The target is 6,7-dimethyl-8-ribityllumazine synthase from a Rickettsiales bacterium.

Target sequence: MIKVKNLKILIIESNYYESITKKLFSGAKNVVKKMKSEYTKITVPGALEIPVVLERYKEKYDGFIILGCVIRGETTHFELVQKITAFEIYKIVHKNKLALGFGLLTVENISQAKERADTKKKNVGGNAAHVCFKMIKQLK

Starting nanobody, numbered sequentially along its chain: QVQLQESGGGLVQAGGSLRLSCAASGSSVSTYYNTWYRQAPGKQREWVATMTPSGTLYYASSVEGRFTLSRDNAKNTVYLQMNSLKPEDTAVYYCNLIRLGKHYWGQGTQVTVSS

This is the structural model for those sequences.
Amino acid sequence: MIKVKNLKILIIESNYYESITKKLFSGAKNVVKKMKSEYTKITVPGALEIPVVLERYKEKYDGFIILGCVIRGETTHFELVQKITAFEIYKIVHKNKLALGFGLLTVENISQAKERADTKKKNVGGNAAHVCFKMIKQLK
Amino acid sequence: QVQLQESGGGLVQAGGSLRLSCAASGSSVSTYYNTWYRQAPGKQREWVATMTPSGTLYYASSVEGRFTLSRDNAKNTVYLQMNSLKPEDTAVYYCNLIRLGKHYWGQGTQVTVSS
């Protein structure tokens, strides 16, 4: 069993829906601290900026957590973000064998976003962090 | 400030071809997600095709195999080659560049495909 303490984690967040991403980050931060690890947070204006940041820092961290929220009908590029951002992120992940937790919400309305981000409900941010650490162990 | 000017729209018979152009000024198109959308009368705006900054291409299933997106960096222009056009392709086509949370839109160019 591989130790996962004292790891360096990059959290990349798009904060267009700041109240939602604060909840996602809280969940993720709690897990990173529970795992006795460090994090750096980089905030980008939109989800489409996440892949280039991941590519730039892919060799400088042990694991990566993606956070953000896109709601249908409130952006003109929902389908673009939903499909293409994920494909571009996972292209980098697969090519470089990165440990990544994926917490980018793509939802139909704000109520779904709130439920999924809430640390006392779905806690998607926390779950993304858990996946990140599990993949660090699995890929070592 | 990024400005976009679409051209190349028009009337064409079914089975025909058109090439749309999106000339940009104010910044290099290669640093953006280069996207085309279209909107038919009474319908919501629909995604058509995207080229990422790295040059990876994505197409909506309704146009894949018929439309080709390309970019000429020297002319700072994005192209949408539309082949085997169908009446269902009739719409106003919009060029869109996306970077850093900002969207830049052209005015649109009308494409009409007659049966």

All structures and binding changes described here are computed predictions, not laboratory observations.

## Mutant 1

Replacing the nanobody's Tyr58 with Asn in CDR2 and Arg99 with Pro in CDR3 gives a large predicted loss against the parent, the best design so far. Tyr58 lies against the target's helical Ile84, Phe87 and Glu88 and hydrogen-bonds to Glu88, while Arg99 only grazes target Glu49. The mutant cannot be placed reliably. Losing the aromatic ring or constraining CDR3 with proline could each be responsible.

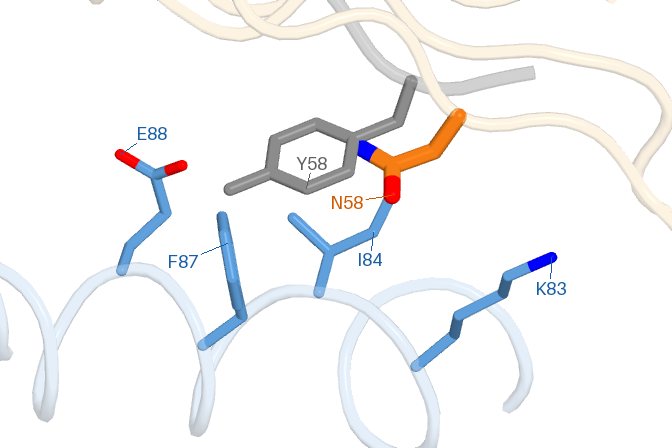
Tyr58 to Asn beside Ile84, Phe87 and Glu88, with the old side chain gray, the new one orange and target residues blue. In every panel, a dashed line is a polar contact in that particular model; some don't hold up in repeat predictions, and the text doesn't count them.

## Mutant 2

Tyr33 to Phe in CDR1, with Thr50 to Tyr and Tyr58 to Leu in CDR2, brings a large predicted loss. In the parent, Tyr33 touches target Leu48 and hydrogen-bonds to its backbone, and Thr50 fits against target Leu80 and Ile84. No dependable complex emerges. Crowding at position 50 is plausible, but cannot be separated from the removal of both original tyrosines.

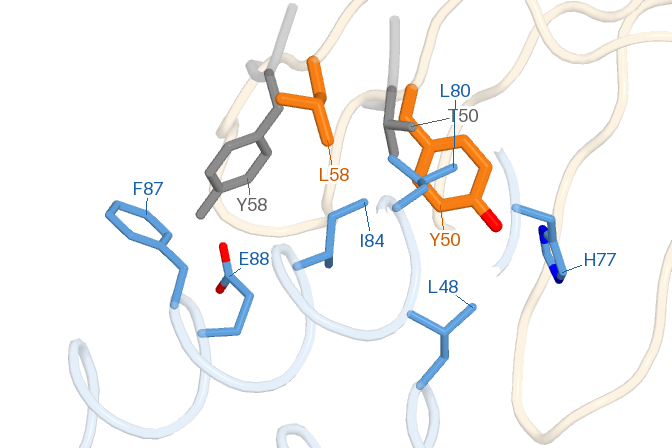
Tyr58 to Leu and Thr50 to Tyr near target Leu80, Ile84, Phe87 and Glu88.

## Mutant 3

Three CDR2 replacements, Ser54 to Phe, Thr56 to Val and Tyr58 to Leu, produce a large predicted loss. Ser54 sits at the edge of target Glu88, and Thr56 hydrogen-bonds to target Lys91. The new side chains cannot hydrogen-bond, which may suit these charged neighbours poorly, though the mutant's placement is too uncertain to tell.

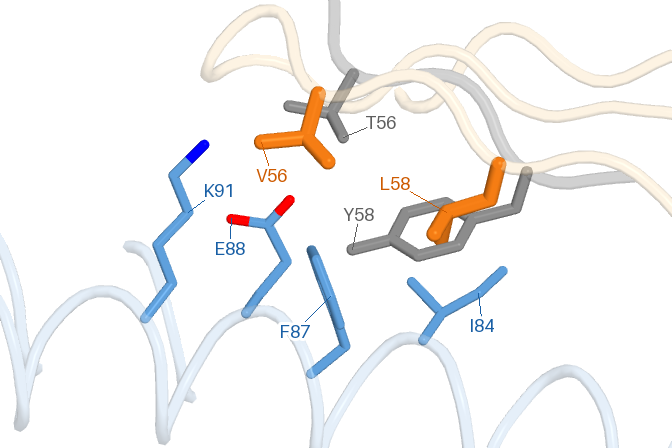
Tyr58 to Leu and Thr56 to Val near target Phe87, Glu88 and Lys91.

## Mutant 4

With Arg99 to Asn and Gly101 to Leu in CDR3, the predicted loss is large. The parent's Gly101 backbone hydrogen-bonds to target Glu49, close to Arg99. Without a trustworthy model of the new complex, this pair alone cannot show which replacement matters.

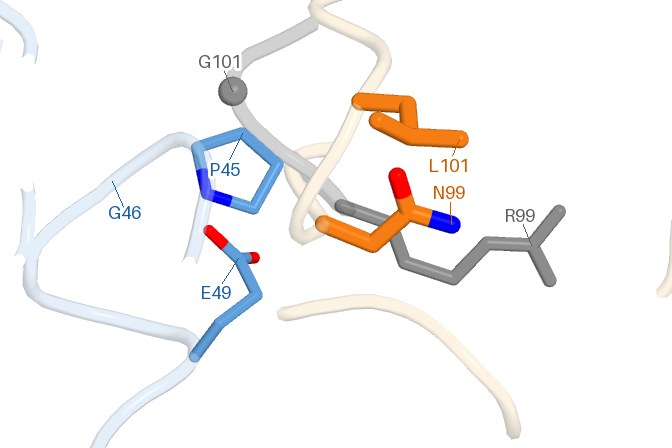
Gly101 to Leu and Arg99 to Asn, overlaid on the parent's pose near target Pro45, Gly46 and Glu49.

## Mutant 5

Leu100 to Asn in CDR3 leaves predicted binding about the same. Both residues hydrogen-bond to target Glu49 through their backbone, which probably explains why a polar side chain can stand in for a hydrophobic one. The parent keeps Leu100.

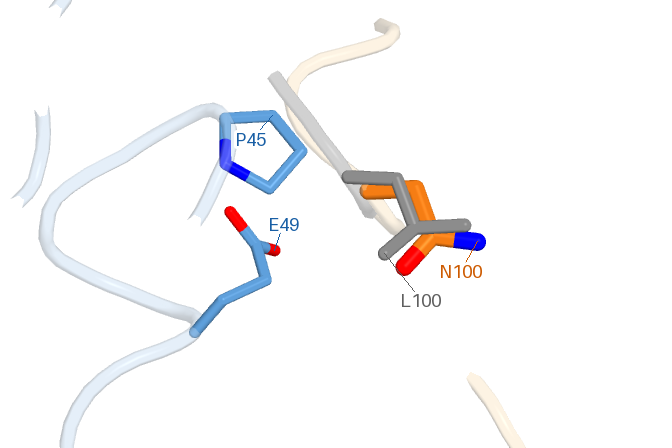
Leu100 to Asn beside target Pro45 and Glu49.

## Mutant 6

Combining Leu100 to Arg with Gly101 to Gln makes no appreciable predicted difference. Arg100 keeps the backbone bond and rests against target Pro45 and Glu49. Gln101 gives up glycine's bond to Glu49 but reaches the target's loop residues Tyr16, Pro45 and Gly46. The added contact may merely offset the lost bond, and the parent stays.

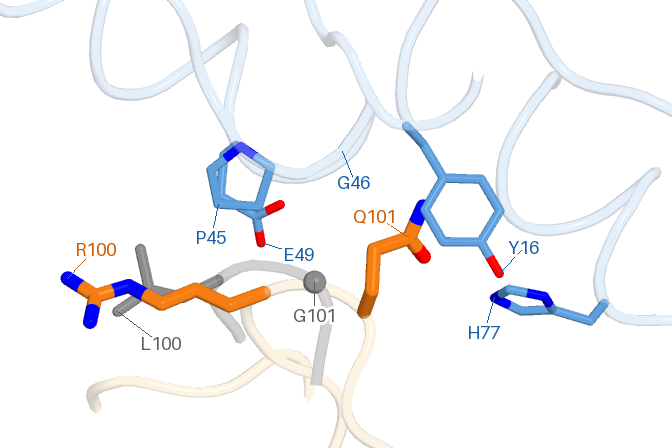
Gly101 to Gln and Leu100 to Arg near target Tyr16, Pro45, Gly46 and Glu49.

## Mutant 7

Changing Thr52 to Phe in CDR2 causes a large predicted loss. Threonine sits against target Glu88, whereas the mutant finds no convincing binding position. A bulky ring probably lacks room beside this helix.

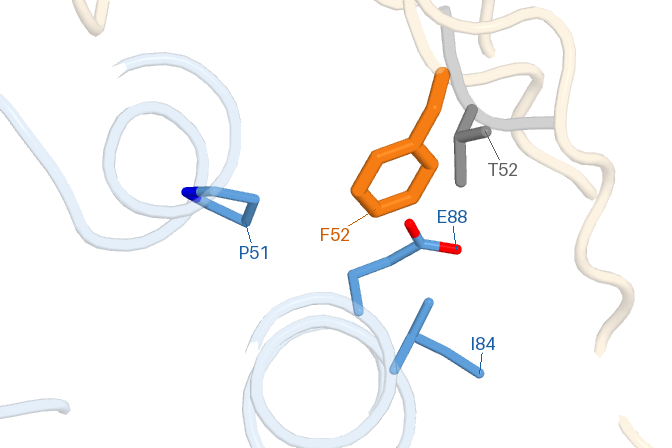
Thr52 to Phe near target Pro51, Ile84 and Glu88.

## Mutant 8

Leu100 to Asn together with Gly101 to Met yields a predicted gain. Asn100 retains the backbone bond to target Glu49 and now nestles against it and Pro45. Met101 trades glycine's bond for contact with target Tyr16, Pro45 and Gly46.

Since Asn100 alone was neutral, the gain points to methionine, possibly in cooperation with Asn100. Its flexible, nonpolar chain may suit the tyrosine and proline rings better than glutamine's amide does. This mutant becomes the parent.

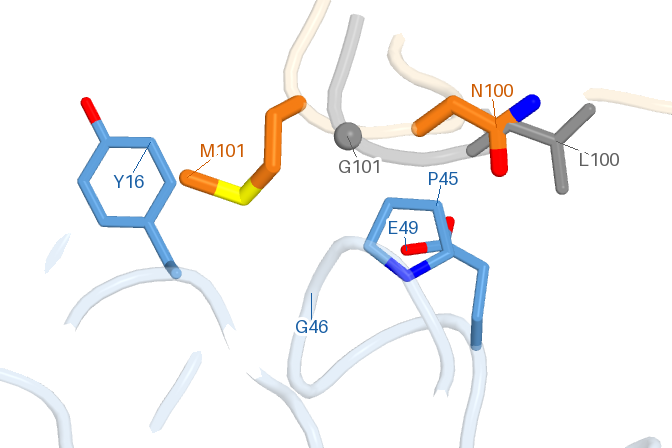
Gly101 to Met and Leu100 to Asn near target Tyr16, Pro45, Gly46 and Glu49.

## Mutant 9

Asn100 to Phe results in a predicted loss. Phenylalanine touches the same target residues, Pro45 and Glu49, and preserves the backbone bond, so the contacts do not explain the result. Asn100 stays.

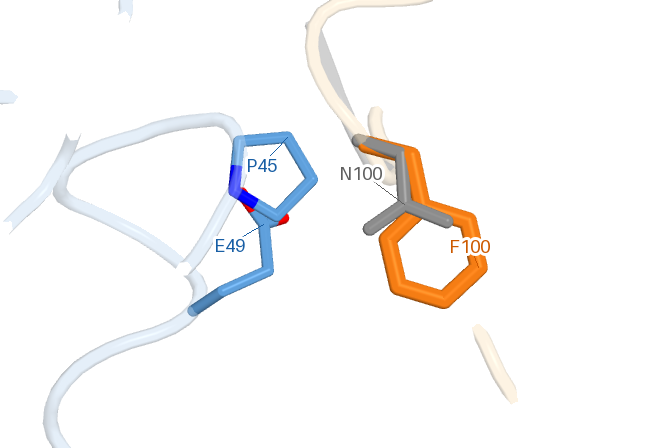
Asn100 to Phe beside target Pro45 and Glu49.

## Mutant 10

Ser28 to Pro in CDR1, Leu57 to Pro in CDR2 and Ile98 to Val in CDR3 together give a predicted gain. Positions 28 and 57 have no consistent target contact before or after. Ile98 touches target Leu48 and His77, while the shorter valine keeps only Leu48. The prolines might stiffen their loops, but no single replacement can be credited. All three pass into the new parent.

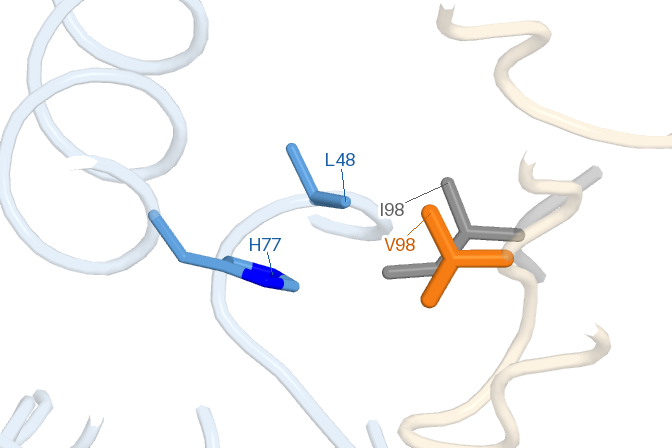
Ile98 to Val near target Leu48 and His77.

## Mutant 11

A large predicted loss follows Tyr58 to Glu, Arg99 to Tyr and Met101 to Ser. The parent's Tyr58 covers target Ile84, Phe87 and Glu88, Arg99 skims Glu49, and Met101 meets Tyr16 and Gly46. The mutant's orientation is unresolved. Glutamate could repel target Glu88 and serine offers little nonpolar surface, but removing Arg99 may matter as much.

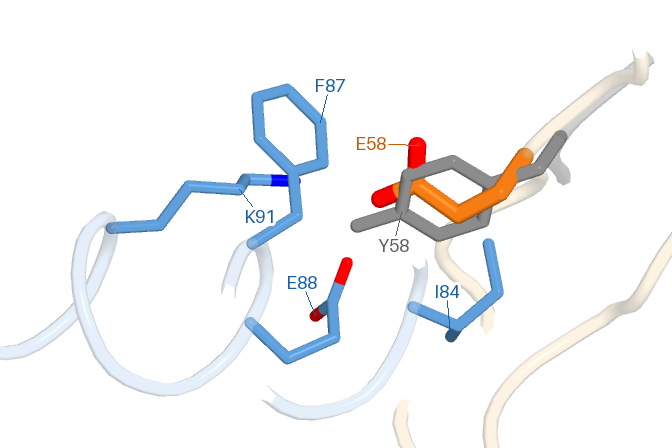
Tyr58 to Glu near target Ile84, Phe87, Glu88 and Lys91.

## Mutant 12

Thr31 to Ile in CDR1 is neutral for predicted binding. Neither residue makes lasting contact with the target, so the extra hydrophobic surface apparently goes unused. The replacement is not kept.

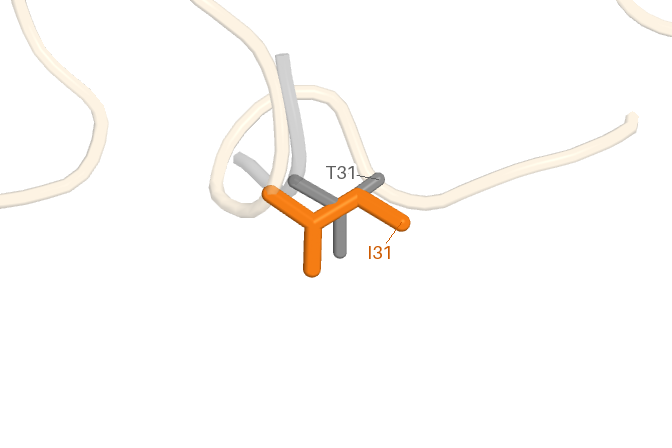
Thr31 to Ile, with no target residue close enough to draw.

## Mutant 13

For Thr52 to Gly, the outcome is a predicted gain. Glycine drops threonine's contact with target Glu88, and the nanobody's Ser54 now hydrogen-bonds to that glutamate. Elsewhere, Tyr33 loses its bond to the backbone of target Leu48, and Val98 eases away from Leu48.

Removing the side chain may let CDR2 settle against the helix, consistent with the predicted loss for phenylalanine here. Gly52 joins the parent.

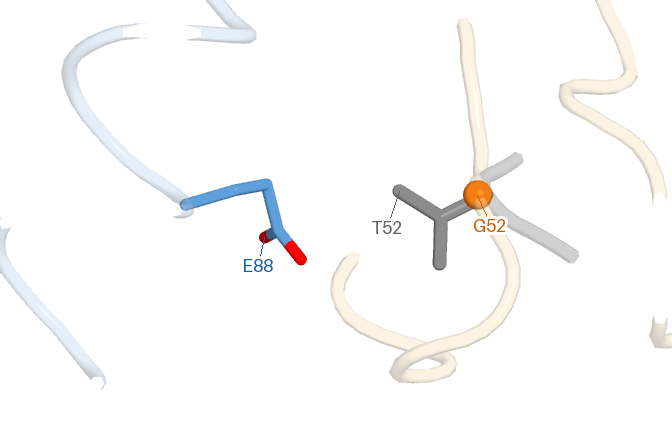
Thr52 to Gly beside target Glu88.

## Mutant 14

Tyr33 to Arg and Thr35 to Pro in CDR1, plus Tyr58 to Pro, lead to a large predicted loss. Tyr33 in this parent lies against target Leu48 and Ile84, Thr35 brushes Leu80, and Tyr58 holds its place by Ile84, Phe87 and Glu88. No credible complex forms in the model. A charge beside nonpolar residues or backbone distortion by proline could contribute.

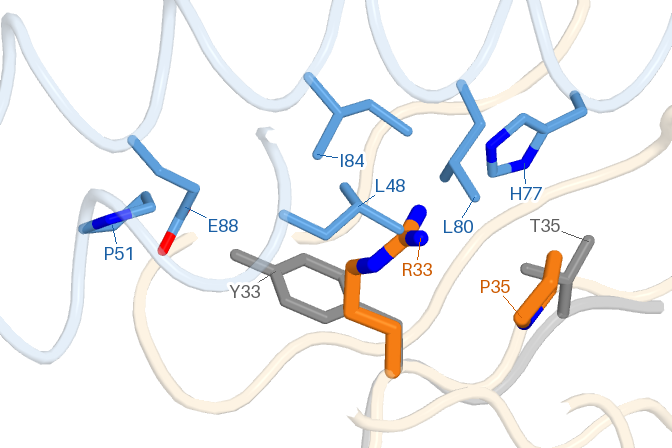
Tyr33 to Arg and Thr35 to Pro, overlaid on the parent's pose near target Leu48, Leu80 and Ile84.

## Mutant 15

Predicted binding is essentially unchanged by Thr56 to Tyr in CDR2. Threonine's hydrogen bond to target Lys91 gives way to packing against the same lysine, apparently an even exchange. The parent retains Thr56.

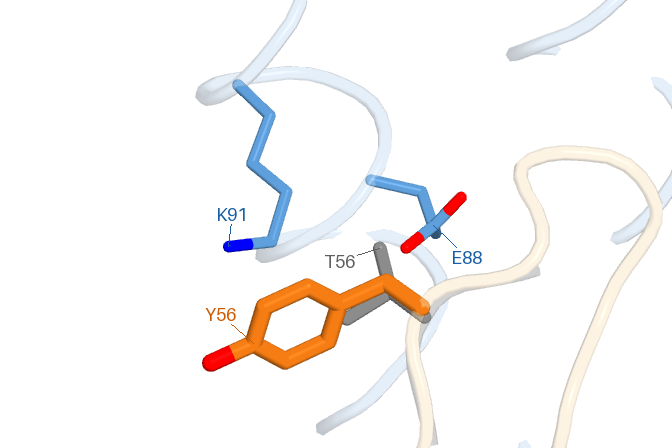
Thr56 to Tyr near target Glu88 and Lys91.

## Mutant 16

On its own, Arg99 to Asn gives a large predicted loss. Arginine only grazes target Glu49, and asparagine lightly touches Leu48 and Glu49, so direct contacts explain little. Arginine may attract the glutamate at a distance or support the shape of CDR3. This replacement could account for mutant 4 without any penalty from Leu101. Arg99 stays.

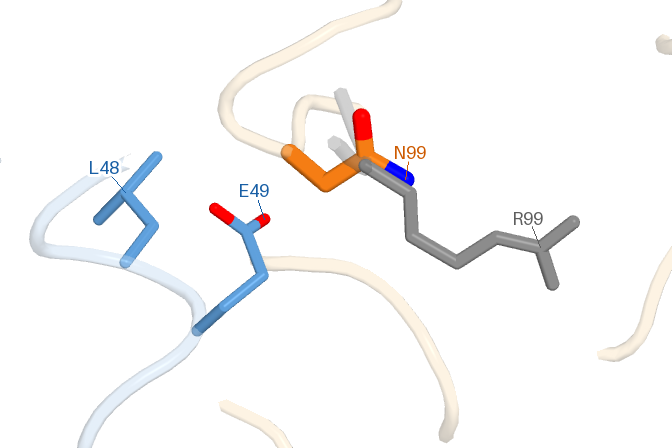
Arg99 to Asn near target Leu48 and Glu49.

## Mutant 17

Val98 to Phe in CDR3 brings a predicted loss. Valine hardly reaches target Leu48 and Leu80, whereas phenylalanine presses against Leu48, and the nanobody's Tyr33 regains its bond to the Leu48 backbone. These added contacts do not account for the loss, though the larger ring might strain the loop. Val98 stays.

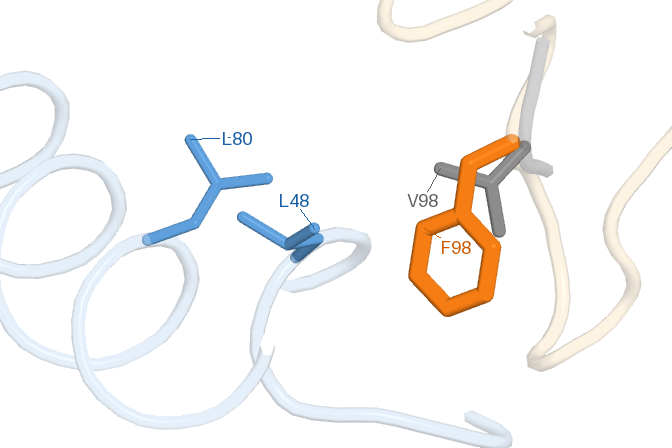
Val98 to Phe near target Leu48 and Leu80.

## What this target wants

The best design is mutant 13, carrying Pro28, Gly52, Pro57, Val98, Asn100 and Met101. Its predicted gain over the starting nanobody is large, and its interface is modelled with moderate confidence.

Final sequence: QVQLQESGGGLVQAGGSLRLSCAASGSPVSTYYNTWYRQAPGKQREWVATMGPSGTPYYASSVEGRFTLSRDNAKNTVYLQMNSLKPEDTAVYYCNLVRNMKHYWGQGTQVTVSS

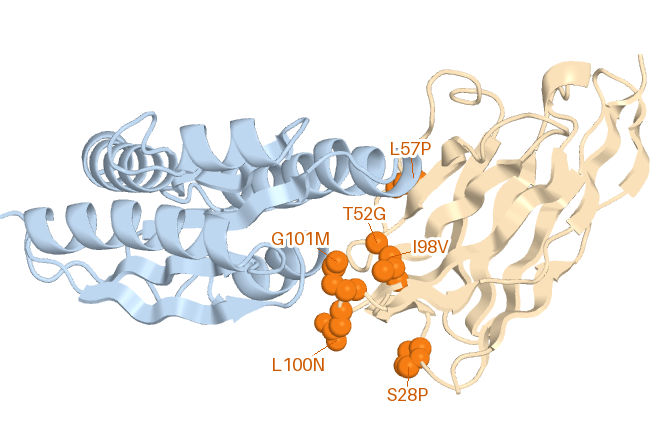
The final complex, with the target pale blue, the nanobody pale orange and side chains that differ from the start as orange spheres.

The predictions favor covering the target's nonpolar helical surface: nanobody Tyr33 on Leu48 and Ile84, framework Trp47 on Ile84, compact Thr50 on Leu80 and Ile84, and Tyr58 on Ile84, Phe87 and Glu88. Every mutant lacking Tyr58 shows a large predicted loss, although each carries other replacements too.

Along the charged edge, they favor glycine at nanobody position 52, with the hydroxyls of Ser54 and Tyr58 bonding to target Glu88. Either threonine or tyrosine at position 56 suits target Lys91.

In CDR3, they favor Arg99, an Asn100 whose backbone bonds to target Glu49, and a flexible, nonpolar Met101 against target Tyr16, Pro45 and Gly46, while His103 rests on target His77. They argue against phenylalanine at nanobody positions 52, 98 and 100, and against replacing Arg99, however slight its contact looks.